The target is a DUF721 domain-containing protein from Thermodesulfobacterium.

Target sequence: MFSFKEILKELNLPPEVKKSIIALELAQKNWEKVIHPDFFKKTKPYSFNHGTLVIEVPNHYYLQILSSQALEILERLESFAPSDLKPLFKNLKFIINPSLEKET

Starting minibinder: SERDEKLVKAFVKIASFIFRSFEHSGDVKEAAREFREAYSSVLSKLSGDDAEEAKKILEDERKKFYDKIRKELQ

Predicted starting complex, target first:
């Protein structure tokens, strides 16, 4: 009986796929520590590929604010990265998902 | 088997990660290669008397994945 993480170790997956899963899970697990408390409830990491974390935000105001904080966000994300995977988080990309407006 | 069920569930999850990466990269060749390698890895580990049922689920997921790719490119 294997957990998802144990199954990932057993599979012969492409390295970028494994890295994407690890990076996204790290971001999701630590989201409250990465994003300022005023904003984390209506934002979430969406995908990861080749060093870029895609973040969903509810509107252009969130996009502008978080874009202005991109360096700090990247530094916090990278602080959670295993040393053997560094540098893991290289860039951010923001996409708007209006359904996040309803989060409280 | 419970093992085969967990392998299939893991594969569905992995396929979702690959598709979401494709949504924003646009790299069809990379997504297809990653999917094929993951598919083959899981397929090679399916065993037991219920492996044919698990293989059917994998084949269905393959159809879904490429249908989603096709729709995204339209």
């Amino acid at each position: 009986m294997f957990s998802f993480k144990e199954i990932l170790k057993e599979l012969n997956l492409p390295p970028e796929v494994k890295k994407s899963i690890i990076a996204l899970e790290l971001a999701q697990k630590n989201w409250e520590k990465v994003i300022h408390p005023d904003f984390f409830k209506k934002t979430k990491p969406y995908s990861f590929n080749h060093g870029t974390l895609v973040i969903e935000v509810p509107n252009h105001y969130y996009l502008q604010i978080l874009s202005s904080q991109a360096l700090e966000i990247l530094e916090r994300l990278e602080s959670f990265a295993p040393s053997d995977l560094k540098p893991l988080f290289k860039n951010l990309k923001f996409i708007i998902n209006p359904s996040l407006e309803k989060e409280t | 088997s419970e093992r085969d069920e967990k392998l299939v569930k893991a594969f569905v999850k992995i396929a979702s990660f690959i598709f979401r990466s494709f949504e924003h990269s646009g790299d069809v060749k990379e997504a297809a290669r990653e999917f094929r390698e993951a598919y083959s890895s899981v397929l090679s580990k399916l065993s037991g008397d219920d492996a044919e049922e698990a293989k059917k689920i994998l084949e269905d997921e393959r159809k879904k994945f490429y249908d989603k790719i096709r729709k995204e490119l339209q």

All structures and binding effects described here are computed, not measured.

Trial 1 makes three changes in the binder's second helix: R33D, E34Q and A38E. Glu34 rests against the target's Pro14 and Val17, while Arg33 grazes Pro14 and Ala38 grazes Leu13. The predicted effect is strongly negative, and the variant cannot be placed reliably on the target. Putting a charge beside the hydrophobic Leu13 may be costly, though any of the three could be responsible. The starting design remains the reference, the best so far.

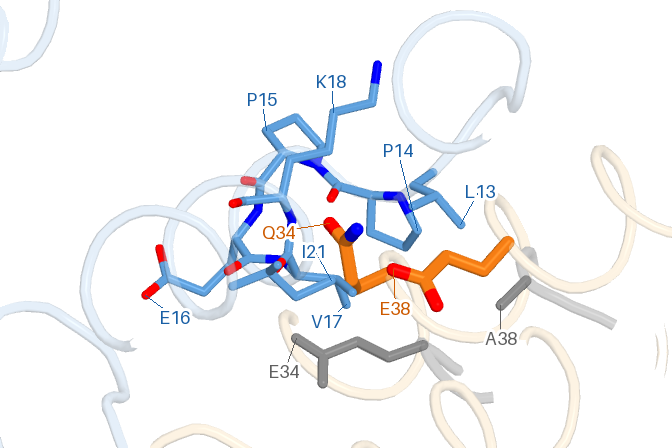
E34Q and A38E near the target's Leu13, Pro14 and Val17, laid onto the earlier pose, with old side chains gray, new ones orange and target residues blue. The close-ups each come from a single predicted structure, whose polar contacts are dashed; the text counts only contacts that most of the models share.

Trial 2 tests E30N, at a second-helix glutamate that hydrogen bonds to the target's His50. The variant ranks lower. Asn30 finds no lasting partner, and binder Ser21 loses its contacts with the target's Phe48 and Asn49. The shorter, neutral side chain probably cannot hold His50, and contacts gained elsewhere do not compensate.

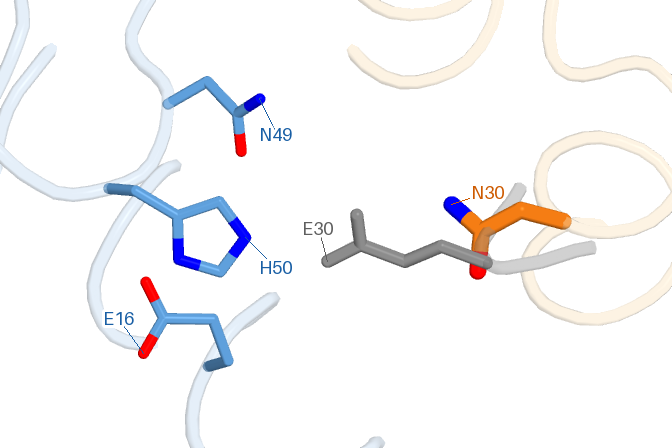
E30N beside the target's Asn49 and His50.

Trial 3 brings R3K to the start of the first helix, where Arg3 lies against the target's Phe2. Predicted affinity increases. Lys3 keeps that contact and adds a salt bridge to the target's Glu10, which may contribute, although contacts also shift around binder His24. This variant becomes the reference.

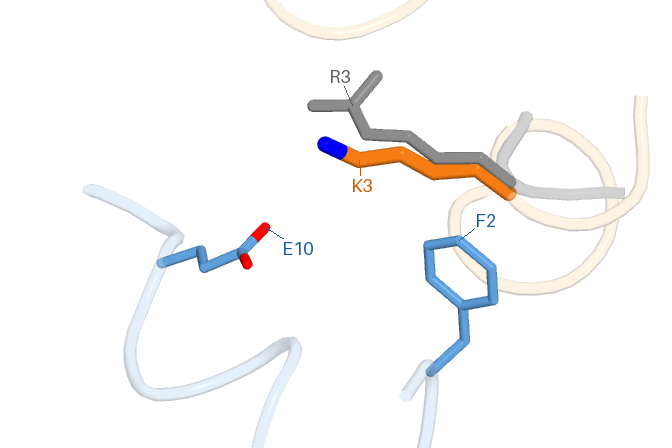
R3K with the target's Phe2 and Glu10.

Trial 4 combines K6R, I14P and A38Q. Lys6 touches the target's Phe2, Ile14 nestles among its Phe4, Leu8 and Leu13, and Ala38 sits at the edge of Leu13. The design ranks far lower, with no dependable binding arrangement. Proline is the natural suspect, since it would both disrupt the first helix and remove a central hydrophobic side chain, but it is not tested alone.

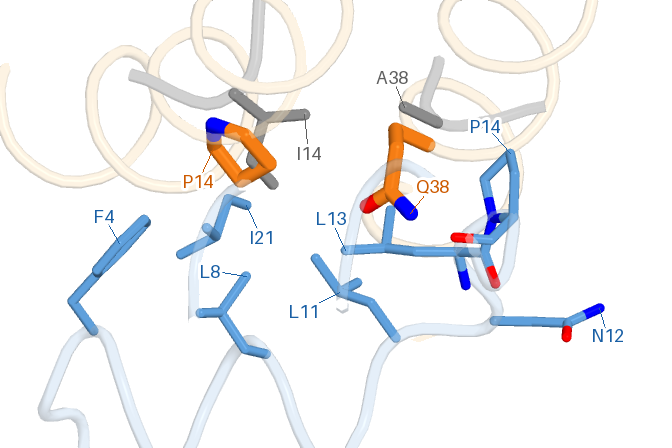
I14P and A38Q near the target's Phe4, Leu8 and Leu13, laid onto the earlier pose.

Trial 5 is R20D. Arg20, in the first helix, leans on the target's Tyr46 and hydrogen bonds to its backbone. The change is predicted to be severely damaging, leaving the binder's position uncertain. Aspartate is short and cannot donate a hydrogen bond, so it likely replaces neither of arginine's roles at this strand.

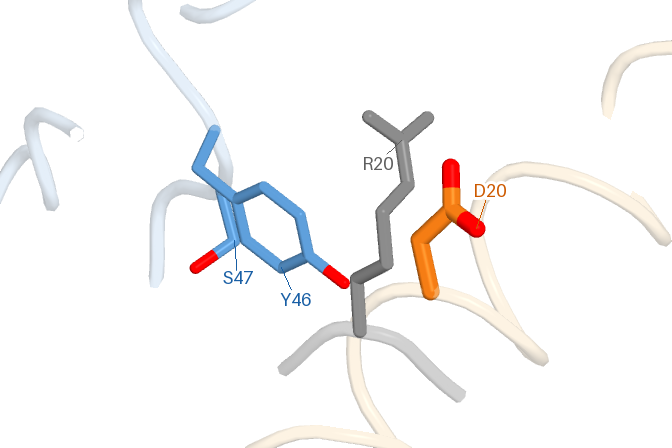
R20D beside the target's Tyr46 and Ser47.

Trial 6 joins R20Y with E30D and R33K. Besides Arg20's hold on Tyr46, these involve Glu30's hydrogen bond to the target's His50 and Arg33's faint contact with its Pro14. The variant is predicted to bind much worse, and no trustworthy complex emerges. An aromatic ring may be a poor substitute for arginine's flexible reach, though the other changes could contribute.

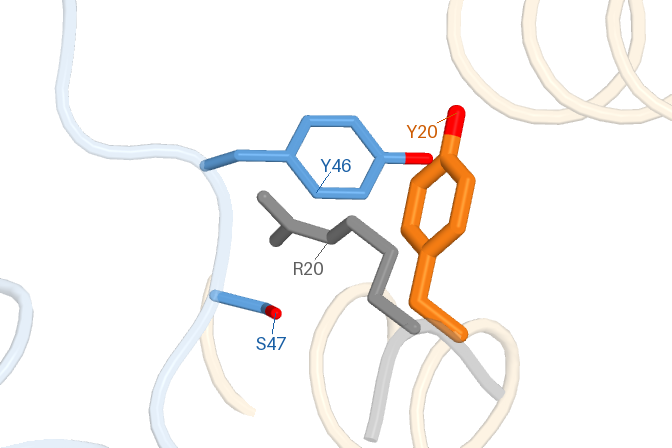
R20Y beside the target's Tyr46 and Ser47.

In trial 7, the changes are K3N, R20P and R33K. Lys3 meets the target's Phe2 and Glu10, Arg20 engages Tyr46, and Arg33 brushes Pro14. Predicted affinity decreases sharply, again without a reliable placement. Proline would strain the helix and give up the bond to Tyr46, and losing Lys3 may add to the cost.

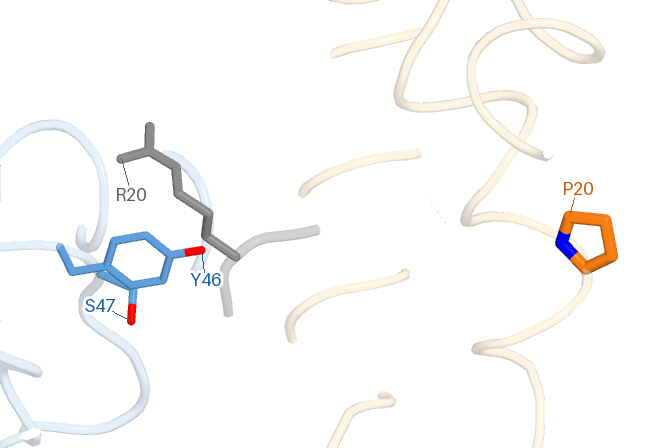
R20P near the target's Tyr46 and Ser47, laid onto the earlier pose.

Trial 8 reverses a charge with E23R, at a first-helix residue that hydrogen bonds to the target's Tyr46. It ranks far below the reference. Arg23 still bonds to Tyr46, and with only modest rearrangements elsewhere, the contacts do not explain the drop. One possibility is that a bulky positive residue is unwelcome a helical turn from the binder's own Arg20.

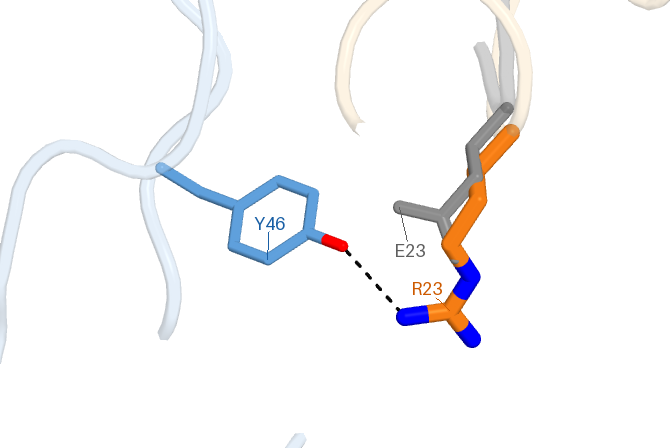
E23R with the target's Tyr46.

Trial 9 introduces K6W, H24Q and E34M. Lys6 contacts the target's Phe2, His24 touches Val54 and hydrogen bonds to Lys93, and Glu34 lies over Pro14 and Val17. The predicted effect is negative. Trp6 spreads onto the target's Ser3 and Ile7, but Gln24 keeps only the bond to Lys93, and Met34 only the contact with Val17. Hydrogen bonds to the target's Phe48 and His50 also disappear. These losses may outweigh the extra surface that tryptophan covers.

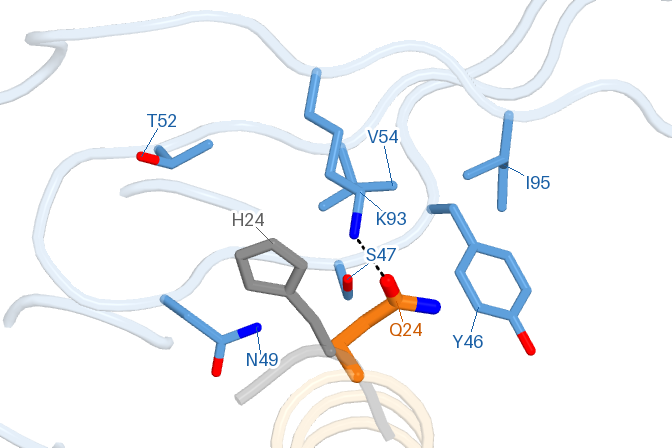
H24Q among the target's Tyr46, Val54 and Lys93.

Trial 10 makes E2K near the binder's N-terminus, where Glu2 touches the target's Phe2. The change is predicted to be tolerated, ranking about level with the reference. Lys2 has no persistent contact with the target, which suggests that this peripheral interaction is worth little. The reference is unchanged.

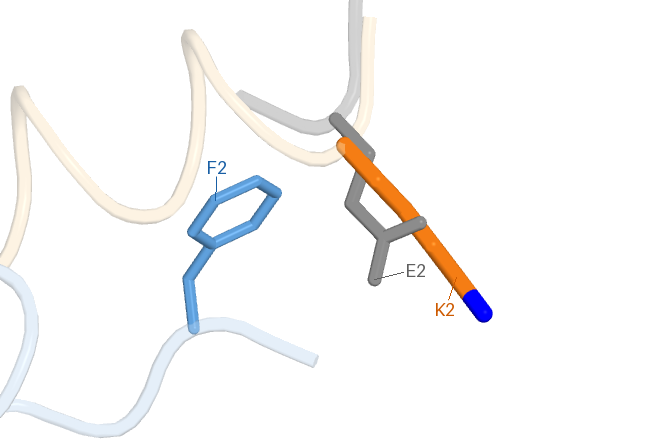
E2K near the target's Phe2.

Trial 11 groups R20I, E37M and S41N. Arg20 holds the target's Tyr46, while in the second helix Glu37 rests on the target's Pro14 and Ser41 hydrogen bonds to the backbone of its Asn12. The variant is predicted to bind far worse and has no well-defined position. Isoleucine cannot make arginine's hydrogen bond, a plausible cause given the other replacements of Arg20, but the changes cannot be separated here.

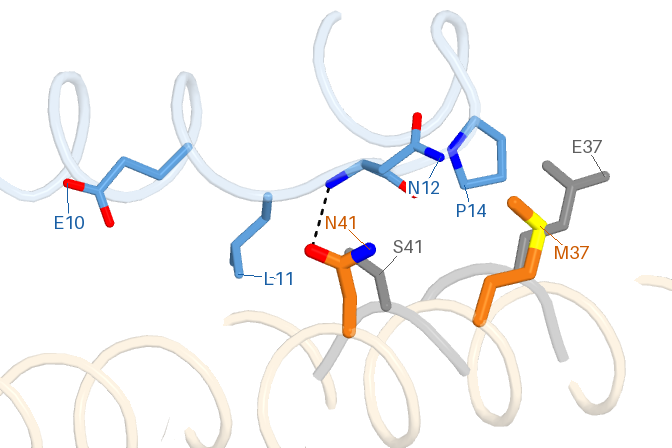
S41N and E37M along the target's Leu11, Asn12 and Pro14.

Trial 12 applies K3T, K6Q and E23L. Both lysines touch the target's Phe2, Lys3 also pairs with its Glu10, and Glu23 bonds to its Tyr46. The predicted effect is large and negative. Thr3 loses hold of the target, Gln6 only skims Met1, Phe2 and Ile7, and Leu23 brushes Tyr46 without a hydrogen bond. Loosening both ends of the first helix at once is a likely explanation.

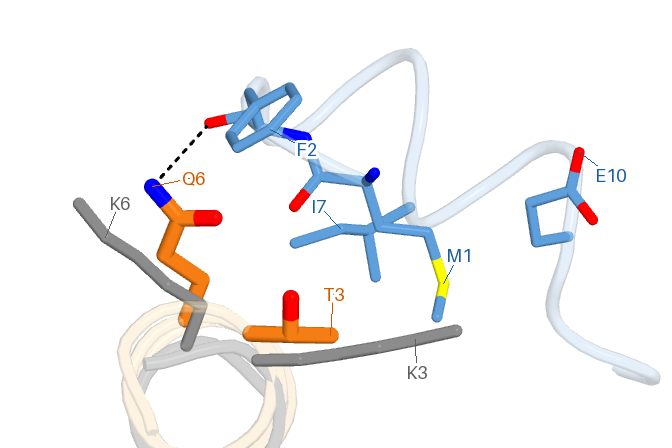
K6Q and K3T near the target's Met1, Phe2, Ile7 and Glu10.

Trial 13 trims a single carbon from the first helix with I18V, where Ile18 meets the target's Val17. Predicted affinity decreases steeply. Val18 no longer reaches the target consistently, and binder Glu34 slips off the target's Pro14. The smaller side chain may leave a gap in the hydrophobic packing, either at the interface or within the binder.

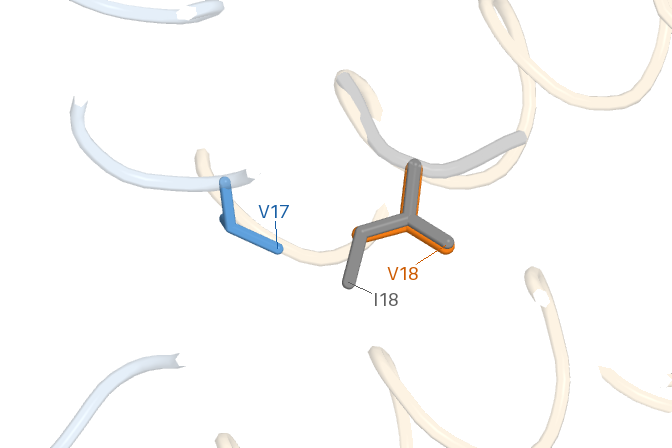
I18V beside the target's Val17.

Trial 14 takes E37M on its own, at the glutamate lying against the target's Pro14. This design ranks higher and becomes the reference. Met37 covers the target's Leu13 as well as Pro14, and a flexible nonpolar side chain plausibly suits that loop better than a charged one. Binder Lys13 gains a salt bridge to the target's Glu25, and Ile14 reaches the target's Ile21. Lys3's bridge to Glu10 drops out, so it seems dispensable. The result also points to R20I or S41N as the trouble in trial 11.

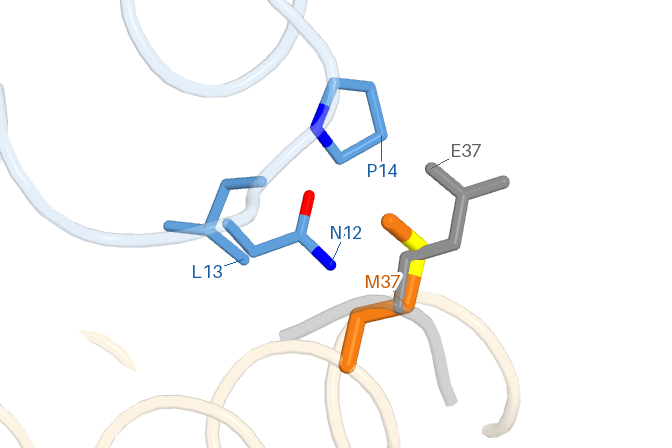
E37M with the target's Asn12, Leu13 and Pro14.

Trial 15 consists of F17T, E34Q and M37I. Phe17, in the first helix, lies across the target's Ser20, Ile21 and Leu24, while Glu34 touches Val17 and Met37 spans Leu13 and Pro14. The combination is predicted to bind worse. Thr17 falls short of Leu24 and Ile37 of Leu13, although Gln34 picks up Pro14. Reduced hydrophobic coverage probably matters, with the share of each change unknown.

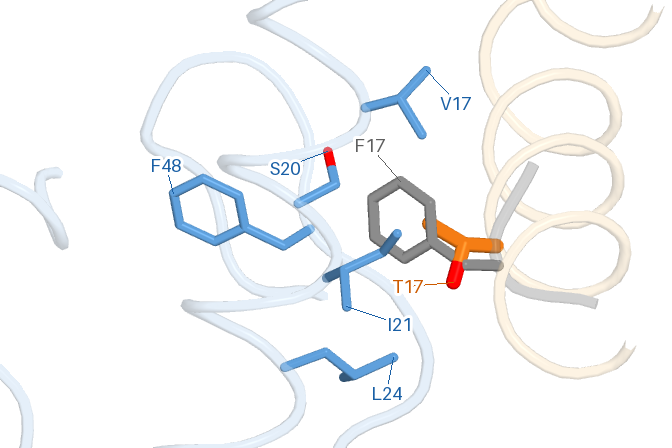
F17T near the target's Ser20, Ile21 and Leu24.

Trial 16 alters the first helix with S16D, S21Q and H24V. Ser16 has no regular partner on the target, Ser21 makes hydrogen bonds with its Phe48 and Asn49, and His24 touches Asn49 and Val54 while bonding to Lys93. The set is predicted to be advantageous, and all three changes enter the reference. Asp16 stays clear of the target, Gln21 keeps the bond to the Phe48 backbone, and Val24 settles against Tyr46 and Val54. A compact nonpolar residue may suit this face of the strands better than histidine or glutamine, but no variant isolates its effect.

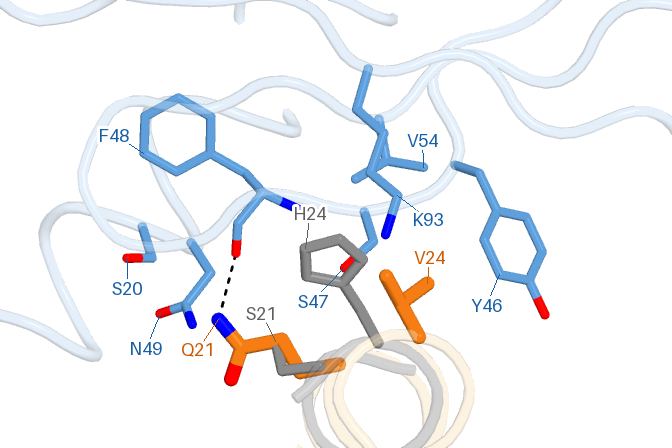
H24V and S21Q against the target's Tyr46, Phe48, Asn49 and Val54.

Trial 17 tries K6A, K13R and E23Q. Lys6 touches the target's Phe2, Lys13 lies on Phe4 and pairs with Glu25, and Glu23 bonds to Tyr46. Predicted affinity is essentially unchanged, so the reference stays. Ala6 contacts Phe2 and Ile7, Arg13 preserves both of lysine's interactions, and Gln23 retains the hydrogen bond. Similar chemistry seems sufficient at positions 13 and 23, although offsetting effects cannot be excluded.

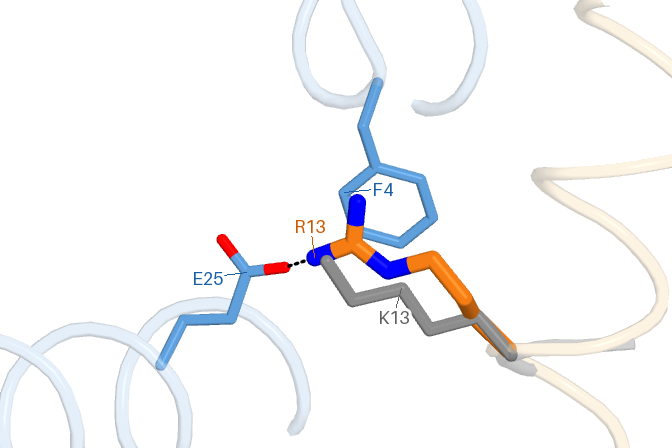
K13R with the target's Phe4 and Glu25.

The best design is the one from trial 16, carrying R3K, S16D, S21Q, H24V and E37M. It is predicted to bind far better than the start, and its interface is modelled with confidence.

Final sequence: SEKDEKLVKAFVKIADFIFRQFEVSGDVKEAAREFRMAYSSVLSKLSGDDAEEAKKILEDERKKFYDKIRKELQ

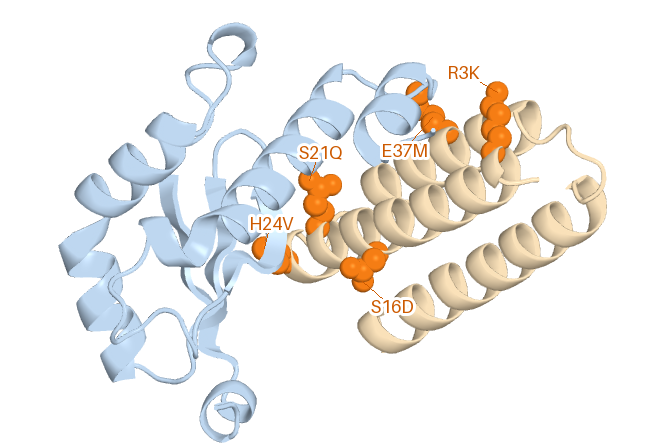
The final complex, with the target pale blue, the binder pale orange and side chains that differ from the start as orange spheres.

For this target, the predictions favor a hydrophobic center on the binder's first helix. Ala10, Ile14 and Phe17 cover a surface formed by the target's Phe4, Ile7, Leu8, Leu13, Ile21 and Leu24, and binder position 18 prefers isoleucine to valine. On the second helix, methionine at 37 suits the target's Leu13 and Pro14, while Ser41 and Lys45 hydrogen bond to the target's backbone at Asn12 and Glu10.

Along the target's strands, the predictions favor Arg20 and Gln21 bonding to the backbone of Tyr46 and Phe48, with glutamate or perhaps glutamine at binder position 23 and, tentatively, valine at 24. Toward the binder's N-terminus, lysine is preferred to arginine at 3, a long positive side chain at 13 can reach the target's Glu25, and position 2 appears forgiving. The things to avoid are replacing Arg20, putting arginine at 23, shortening Glu30 to asparagine, shrinking the central hydrophobic side chains and, most likely, placing proline in the first helix.